# Shaping an antibody Fv against TdcF

The target is the TdcF protein from Enterococcus: MAIYTDTKIAQGPFLFISGQTPSQDGATPEDPQEQTTIVLKKIEQLLSANQLSWSSVVKMTVFLTDAAYLAAVRTAFTTILAENKPAMSLVIVAGLVAPEFKVEIDAQATLA

Our starting Fv has heavy (HC) and light (LC) chains, each numbered sequentially: VH: QVQLQESGPGLVKPSETLSLTCTVSGFSSRSYFDHWVRQAPGKGLEWLGVIYSSGGTTYNTPFTSRLTISVDTSKNQFSLKLSSVTAADTAVYYCARQEGKALDHWGQGTLVTVSS VL: EIVLTQSPDFQSVTPKEKVTITCRASQSVFIRLHWYQQKPDQSPKLLIKHASTLESGIPSRFSGSGSGTDFTLTINSLEAEDAATYYCQQNIGWPTTFGQGTKLEIK

Here is the predicted structure of the unmutated complex.
């Protein structure tokens, strides 16, 4: 089951969400699925603060530091986004701003 | 089908705390916003505040010092507490759930009278 | 805070007439403007969401239009059961607000 769609048509206005890190309350869990859950919950709170939900999300970019984390990331997406499938870029990067960060995600949503 | 029902005392003394609970039953979306709205006799609808399914609250500006909205997910309930009430707080209080674009589901409303 | 101003406050109409109610926002709300019907002694009921989308179960004589600051609710052949107060609501951001209401009475 894919966690993304190849295309998604949307019109503005748009909400742009900066990349969210897996740090919460000064701590970052070791488990990549738990890290992804934190990141997605932070995004969800930002959506709610703007009267939006996962159904509003058009595009996400997922940054991973190791391909071995892909299954954990897919599980967290399936659990939290359910049937909502944004357009997506998922890329492996050489690193994130802190060495313990395994995942970072940004998002773009529509108010339409 | 989501159903909402308000419960709580219909009479509250001035300066005390108005406390209401909304019980939510039926199928529930994973993303939703739970609102309190009131209507003074003969008046229009006044939005009080909201609690998000994602965690967090927003209160209408006149009520930020007196209003608390909380949730008990184990009981499928959300609650309103409005402190330091006066006669001006006499109204029908509605709970409502937004599961999509707008306030899709409303309770029947409960009249709360603030009187000595 | 976004103020919604409805017009008229009150209208007395004959069945089968076309009725138009307006809602003007103090700043753009895009299409995030919704309409509710409240019959006497009842809770509000959602009619139209996002300016023009009819809620399931609502008769097709109801329609909505507009975007930005100016919105219209139209009832195309008024029936006696449509006697109610109508409210617009915006939810482009917090706080969400309601218009002051438009009361329709049937002669």
């Amino acid at each position: 089951m894919a966690i993304y769609t190849d295309t998604k048509i949307a019109q503005g206005p748009f909400l742009f969400i900066s990349g969210q890190t897996p740090s919460q309350d000064g701590a970052t869990p070791e488990d990549p699925q738990e890290q992804t859950t934190i990141v997605l919950k932070k995004i969800e709170q930002l959506l709610s603060a703007n009267q939006l939900s996962w159904s509003s999300v058009v595009k996400m970019t997922v940054f991973l530091t190791d391909a071995a984390y892909l299954a954990a990331v897919r599980t967290a997406f399936t659990t939290i986004l359910a049937e909502n499938k944004p357009a997506m870029s998922l890329v492996i990067v050489a690193g994130l701003v802190a060495p313990e960060f395994k995942v970072e995600i940004d998002a773009q949503a529509t108010l339409a | 089908q989501v159903q909402l029902q308000e419960s709580g005392p219909g009479l509250v003394k001035p300066s005390e705390t108005l406390s209401l609970t909304c019980t939510v039953s039926g199928f529930s979306s994973r993303s939703y916003f739970d609102h309190w709205v009131r209507q003074a006799p003969g008046k229009g609808l006044e939005w009080l505040g909201v609690i998000y399914s994602s965690g967090g609250t927003t209160y209408n500006t006149p009520f930020t010092s007196r209003l608390t909205i909380s949730v008990d997910t184990s009981k499928n309930q959300f609650s309103l507490k409005l402190s330091s009430v006066t006669a001006a707080d006499t109204a029908v209080y509605y709970c409502a759930r937004q599961e999509g674009k707008a306030l899709d589901h409303w309770g029947q409303g409960t009249l709360v009278t603030v009187s000595s | 805070e976004i103020v919604l101003t409805q017009s008229p406050d009150f209208q007395s109409v004959t069945p089968k007439e076309k009725v138009t109610i307006t809602c003007r926002a103090s700043q753009s709300v895009f299409i995030r403007l919704h309409w509710y019907q409240q019959k006497p002694d009842q809770s509000p009921k959602l009619l139209i969401k996002h300016a023009s989308t009819l809620e399931s179960g609502i008769p097709s004589r109801f329609s909505g239009s507009g975007s930005g600051t100016d919105f219209t609710l139209t009832i195309n052949s008024l029936e006696a059961e449509d006697a109610a107060t109508y409210y617009c609501q915006q939810n482009i951001g917090w706080p969400t607000t309601f218009g002051q209401g438009t009361k329709l009475e049937i002669k």

Every structure and binding effect here is predicted by computation rather than measured.

## The heavy-chain loops and the target's helices

We begin with HC R30K and HC L103I, and the predicted effect is positive. In CDR-H1, arginine hydrogen-bonds to the backbone of target T79 and leans on A82, while lysine holds neither. Position 103, in CDR-H3, has no lasting target contact either way, so the contacts don't explain the gain. Both mutations enter our working design.

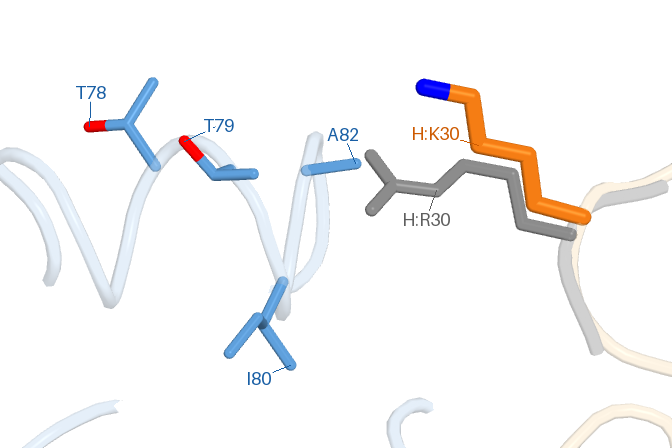
HC R30K near target T79 and A82, with the old side chain gray, the new one orange and target residues blue. Each close-up shows one of several predicted models, with close polar atoms joined by dashes; the description keeps to bonds found in a majority of the models.

Next, HC Y52N with HC G55S is expected to hurt badly. In CDR-H2, the tyrosine covers target S48 and A49, and the glycine grazes Q45. The variant has no reliable binding pose, perhaps because asparagine cannot replace a broad ring against this helix. We keep neither mutation.

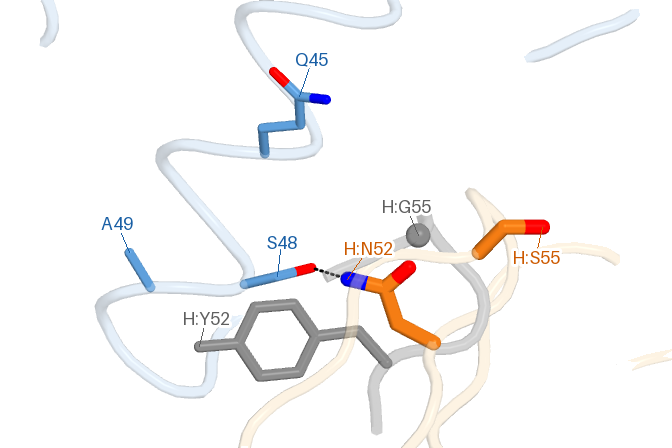
HC Y52N and G55S beside target Q45, S48 and A49.

With HC Y52R and HC T58D, predicted affinity falls steeply, and we discard the pair. A flexible, charged side chain replaces the ring on target S48 and A49, while HC T58 has no lasting contact to lose. Placement is again uncertain, and either new charge could be responsible.

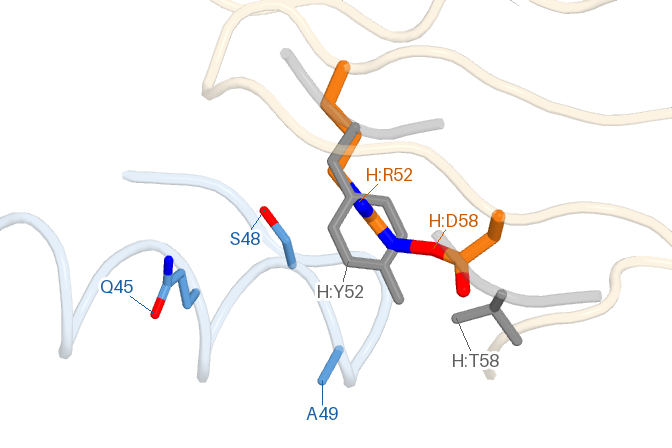
HC Y52R and T58D with target Q45, S48 and A49.

Combining HC F33W and HC G55L is predicted to destabilize the complex severely. The CDR-H1 phenylalanine rests on target S48 and Q51, and the glycine lies just beside Q45. Both replacements are bulkier, so crowding is plausible, though we have no trustworthy pose to check. The working design stands.

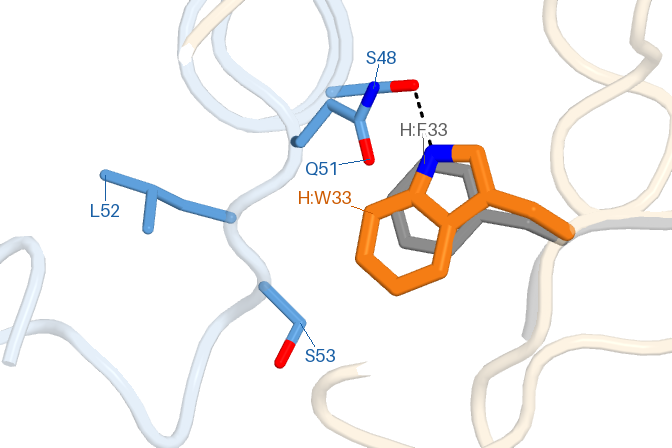
HC F33W near target S48, Q51, L52 and S53.

## Around target Q51 and the C-terminus

The next step is LC I31S alone, and predicted affinity rises. Neither side chain at this CDR-L1 position steadily touches the target, so the effect is probably indirect. HC Q98 gains a hydrogen bond to target Q51, HC K101 gains one to the backbone of target A112, and LC H50 settles against that same alanine. Meanwhile, LC F30 leaves target A112, LC R32 stops packing against target L111, and LC G93 loses its bond to target Q51. We keep the serine.

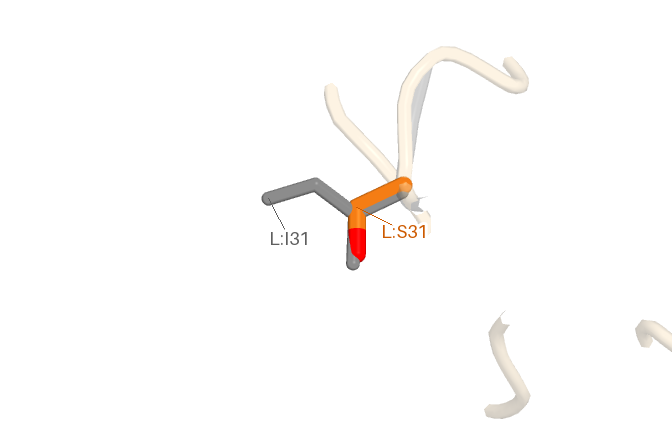
LC I31S, with no target residue close enough to draw.

HC S31H together with LC G93T is expected to reduce affinity greatly. Histidine reaches target W54, where serine only skims S53, and the threonine's backbone bonds to target Q51, which the CDR-L3 glycine merely brushes. However, HC Q98 and LC N91 lose their hold on that glutamine, which may outweigh the gains. We drop both mutations.

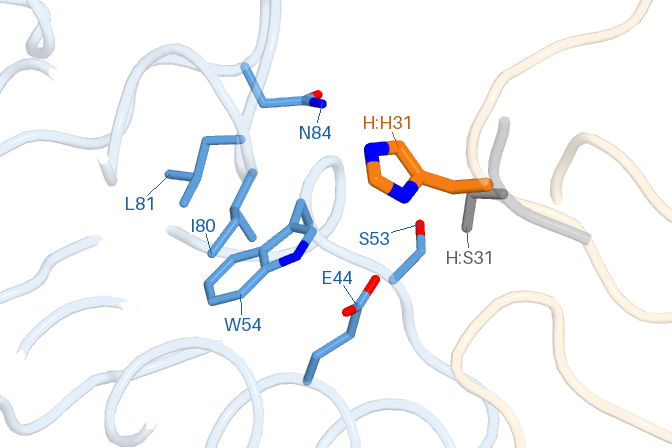
HC S31H among target residues including S53 and W54.

Now take HC K30R and HC Q98R, which are expected to enhance affinity. The restored HC R30 recovers target T79 and A82. In CDR-H3, glutamine already bonds to target Q51, but arginine, longer and richer in hydrogen-bond donors, engages both its side chain and its backbone. LC G93 also regains its bond there. We cannot divide the credit, and both mutations join the working design.

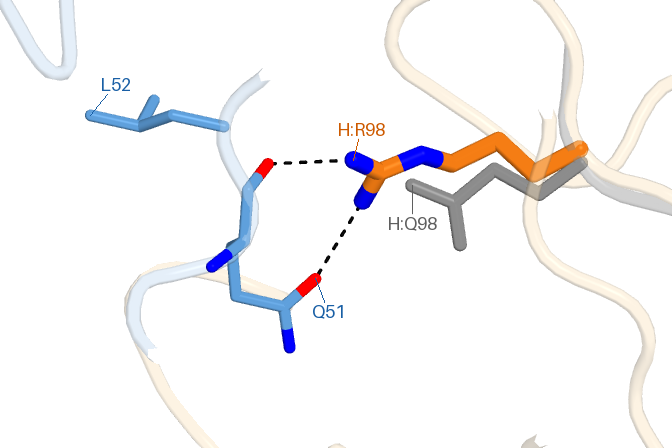
HC Q98R beside target Q51 and L52.

## The light-chain loops and their heavy-chain neighbours

For HC G56N with LC W94T, the predicted effect is strongly negative. Asparagine turns a glancing contact with target Q45 into packing and bonds to S48. In CDR-L3, tryptophan bonds to the backbone of target S48 and covers A49 and Q51, whereas threonine only bonds to the A49 backbone. Losing the large ring may be the cost, although heavy-chain packing shifts too. Neither mutation stays.

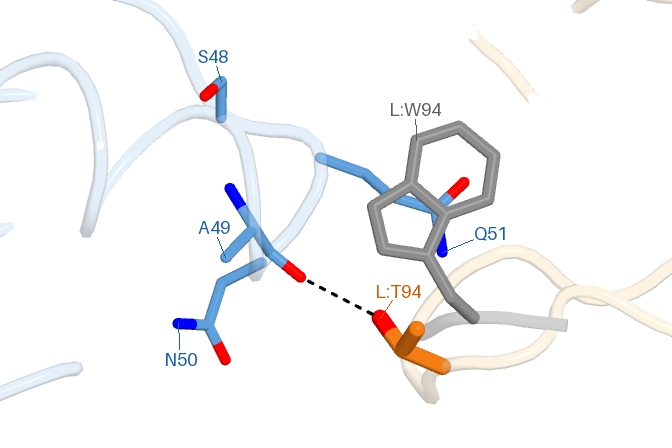
LC W94T facing target S48, A49, N50 and Q51.

On its own, LC F30D is expected to hurt, so we retain phenylalanine. Both side chains sit against target P13. Proline's nonpolar ring generally suits an aromatic partner, and it probably offers little to compensate for stripping water from a carboxylate.

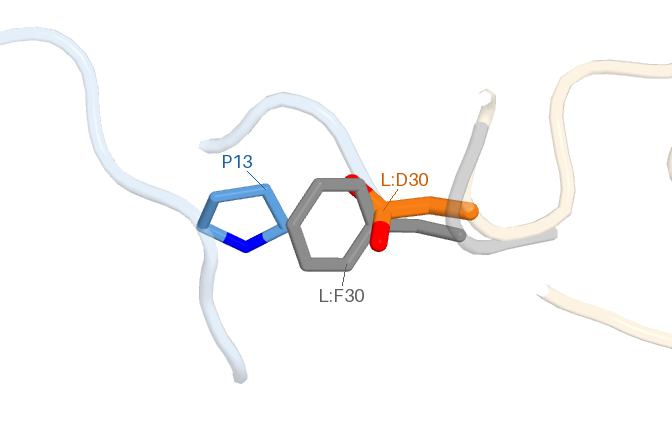
LC F30D next to target P13.

When we pair LC G93N with LC W94Q, predicted affinity falls sharply. LC position 93 keeps its backbone bond to target Q51. The new glutamine also touches Q51 but gives up target S48 and A49, and HC R98 loses its bond to the target Q51 side chain. New contacts from HC F33 and LC N91 apparently cannot compensate, and we leave the pair behind.

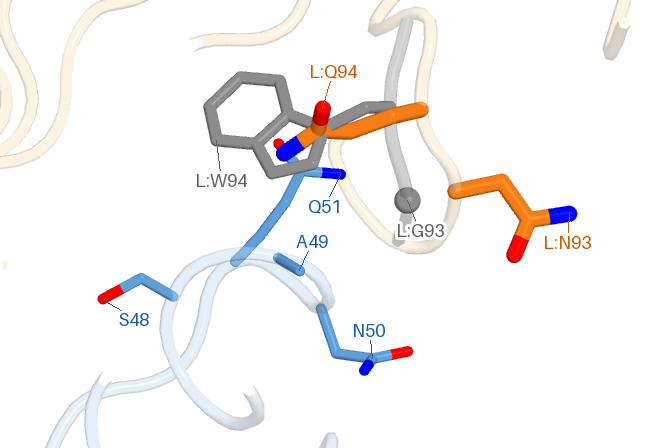
LC W94Q and G93N with target S48 through Q51.

HC F33L plus LC I92S is predicted to destabilize the complex greatly, and the working design is unchanged. We remove the ring against target S48 and Q51, along with the isoleucine against target L111. Both mutations shrink nonpolar surface, a plausible cause, but the variant cannot be placed with confidence.

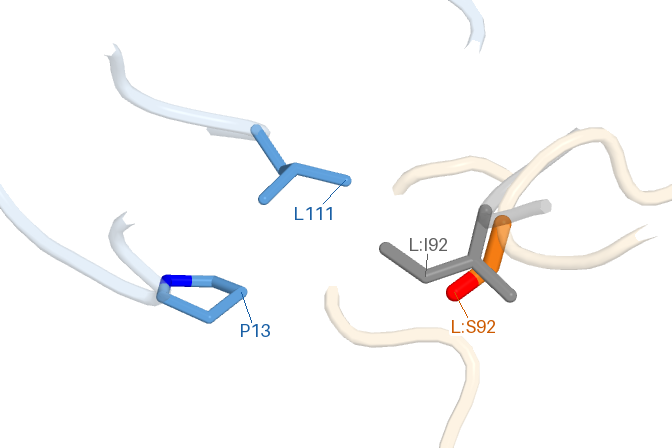
LC I92S, overlaid on the earlier design's pose, near target P13 and L111.

## From the helix at target E44 to the loops beside it

Trying HC F33L with HC S54H also gives a strongly negative predicted effect. The CDR-H2 serine nestles against target E44, bonds to S48 and uses its own backbone to bond to Q45. Histidine may be too large here, but with no dependable pose, and HC F33L present again, we cannot assign blame. Both are set aside.

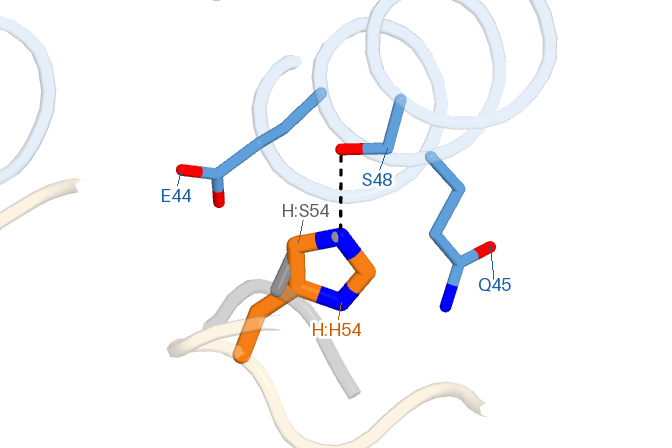
HC S54H alongside target E44, Q45 and S48.

The next step, HC R98I with LC F30M, is expected to reduce affinity substantially. Isoleucine cannot make arginine's hydrogen bonds to target Q51 and has no lasting contact. Methionine keeps target P13 and adds L111, and HC S54 gains a bond to target Q45. That makes the missing arginine the likelier cause, though we keep neither mutation.

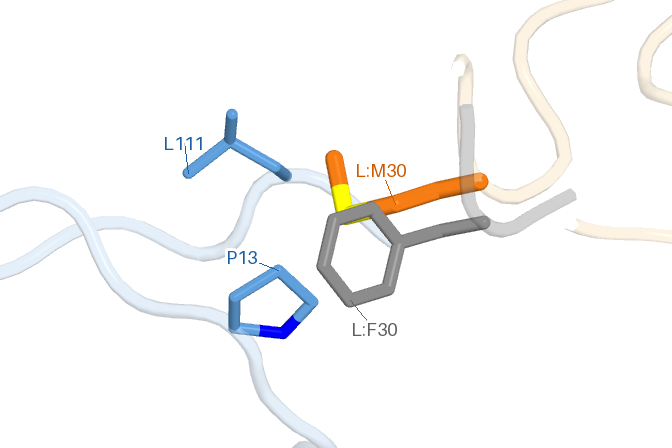
LC F30M near target P13 and L111.

With LC H50L and LC W94P, predicted affinity falls a long way. In CDR-L2, leucine loses histidine's contact with target A112. Proline, lacking the indole's hydrogen-bond donor and broad surface, loses target S48 and only brushes A49 and Q51. Bonds from HC R98 and LC G93 to the target Q51 side chain also disappear, so the disruption seems to spread. We discard both.

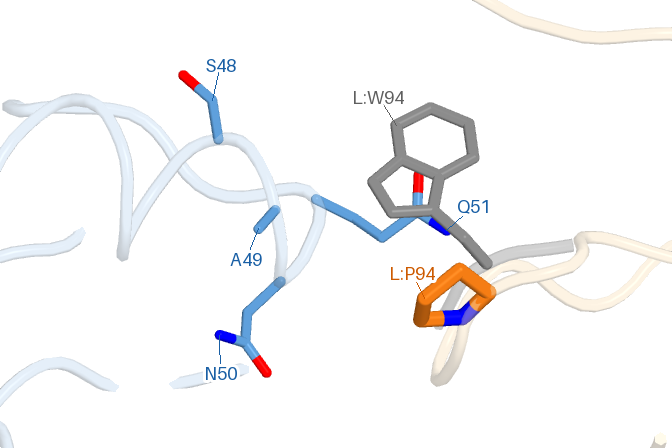
LC W94P opposite target S48 through Q51.

A single mutation, LC N91G, is predicted to destabilize the complex. Both residues only graze target Q51, but LC H50 comes away from target A112. The asparagine may help hold neighbouring loops in place in a way flexible glycine cannot, and it stays.

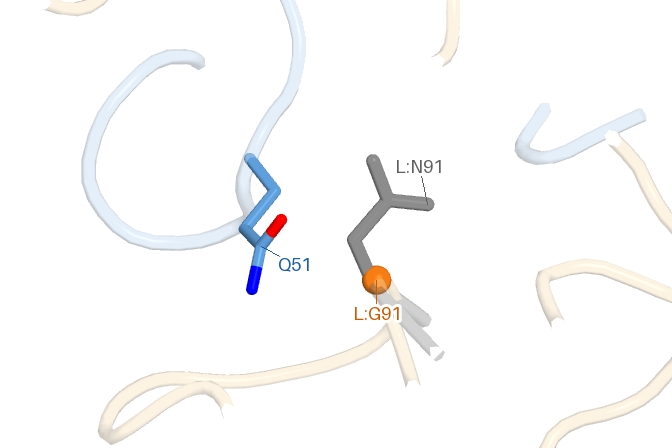
LC N91G beside target Q51.

HC S31N and HC R98S together are expected to hurt considerably. Asparagine fits more closely against target S53, but the short serine at HC position 98 no longer reaches target Q51. HC R30, Y52 and K101 also lose contacts with target T79, A49 and A112, respectively. Arginine's reach again seems to matter, and we decline the pair.

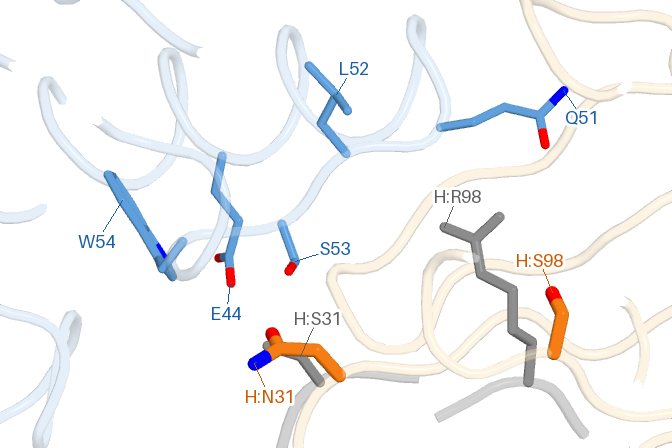
HC S31N and R98S with target residues including Q51 and S53.

For HC S54L alone, the predicted effect is negative. Leucine lies against target K41 and E44 but forfeits serine's hydrogen bonds to target Q45 and S48. This polar stretch of helix seems to prefer a small hydroxyl group to extra hydrocarbon, so serine remains.

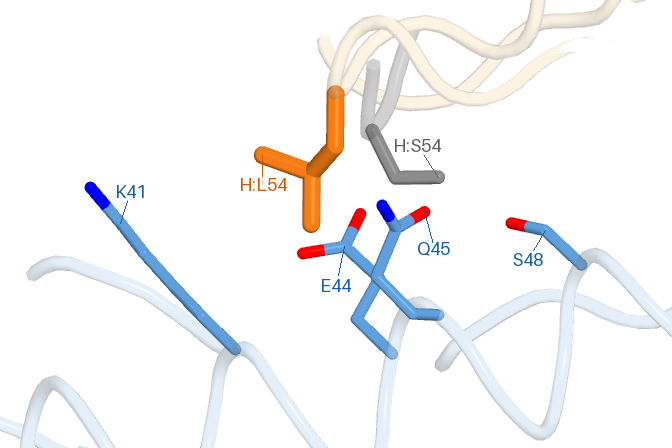
HC S54L near target K41, E44, Q45 and S48.

Put HC Y52T with LC G93L, and predicted affinity falls heavily. Threonine hardly reaches target S48, where tyrosine covers both S48 and A49. Leucine preserves the backbone bond to target Q51, yet HC R98 loses its bond to that side chain. Lost packing and added bulk could each contribute, and we take neither mutation.

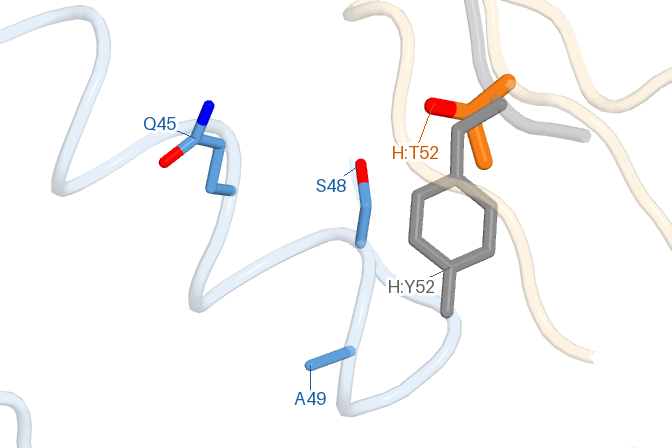
HC Y52T facing target Q45, S48 and A49.

## The interface as a whole

The best design carries HC Q98R, HC L103I and LC I31S. Its interface is modelled with confidence, and its predicted affinity is far above that of the start.

Here is its sequence: VH: QVQLQESGPGLVKPSETLSLTCTVSGFSSRSYFDHWVRQAPGKGLEWLGVIYSSGGTTYNTPFTSRLTISVDTSKNQFSLKLSSVTAADTAVYYCARREGKAIDHWGQGTLVTVSS VL: EIVLTQSPDFQSVTPKEKVTITCRASQSVFSRLHWYQQKPDQSPKLLIKHASTLESGIPSRFSGSGSGTDFTLTINSLEAEDAATYYCQQNIGWPTTFGQGTKLEIK

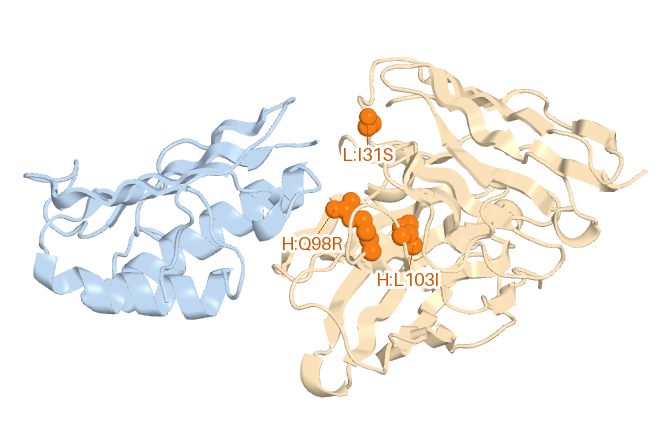
The whole final complex, with the target pale blue, the binder pale orange and side chains that differ from the start as orange spheres.

So what does TdcF want from a binder? The predictions favor hydrogen-bond partners around target Q51: a long donor at HC R98, joined by LC R32 and the backbone of LC G93. They favor aromatic rings at HC F33, HC Y52 and LC W94 over the patch formed by target S48, A49 and Q51. Those rings are only changed in paired mutations, so their individual importance is inferred.

Single mutations support a small polar residue at HC S54, phenylalanine over aspartate at LC position 30, serine over isoleucine at LC position 31, and asparagine over glycine at LC position 91. At the edges, the favored design holds target T79 and A82 with HC R30, target L111 with nonpolar LC I92, and target A112 with LC H50 and HC K101.

The predictions argue against replacing the central rings, shortening HC R98, or trading the hydrogen bonds of HC S54 for bulk. They also suggest caution at HC G55 and LC G93, where every larger residue tried belongs to a pair expected to bind far more weakly.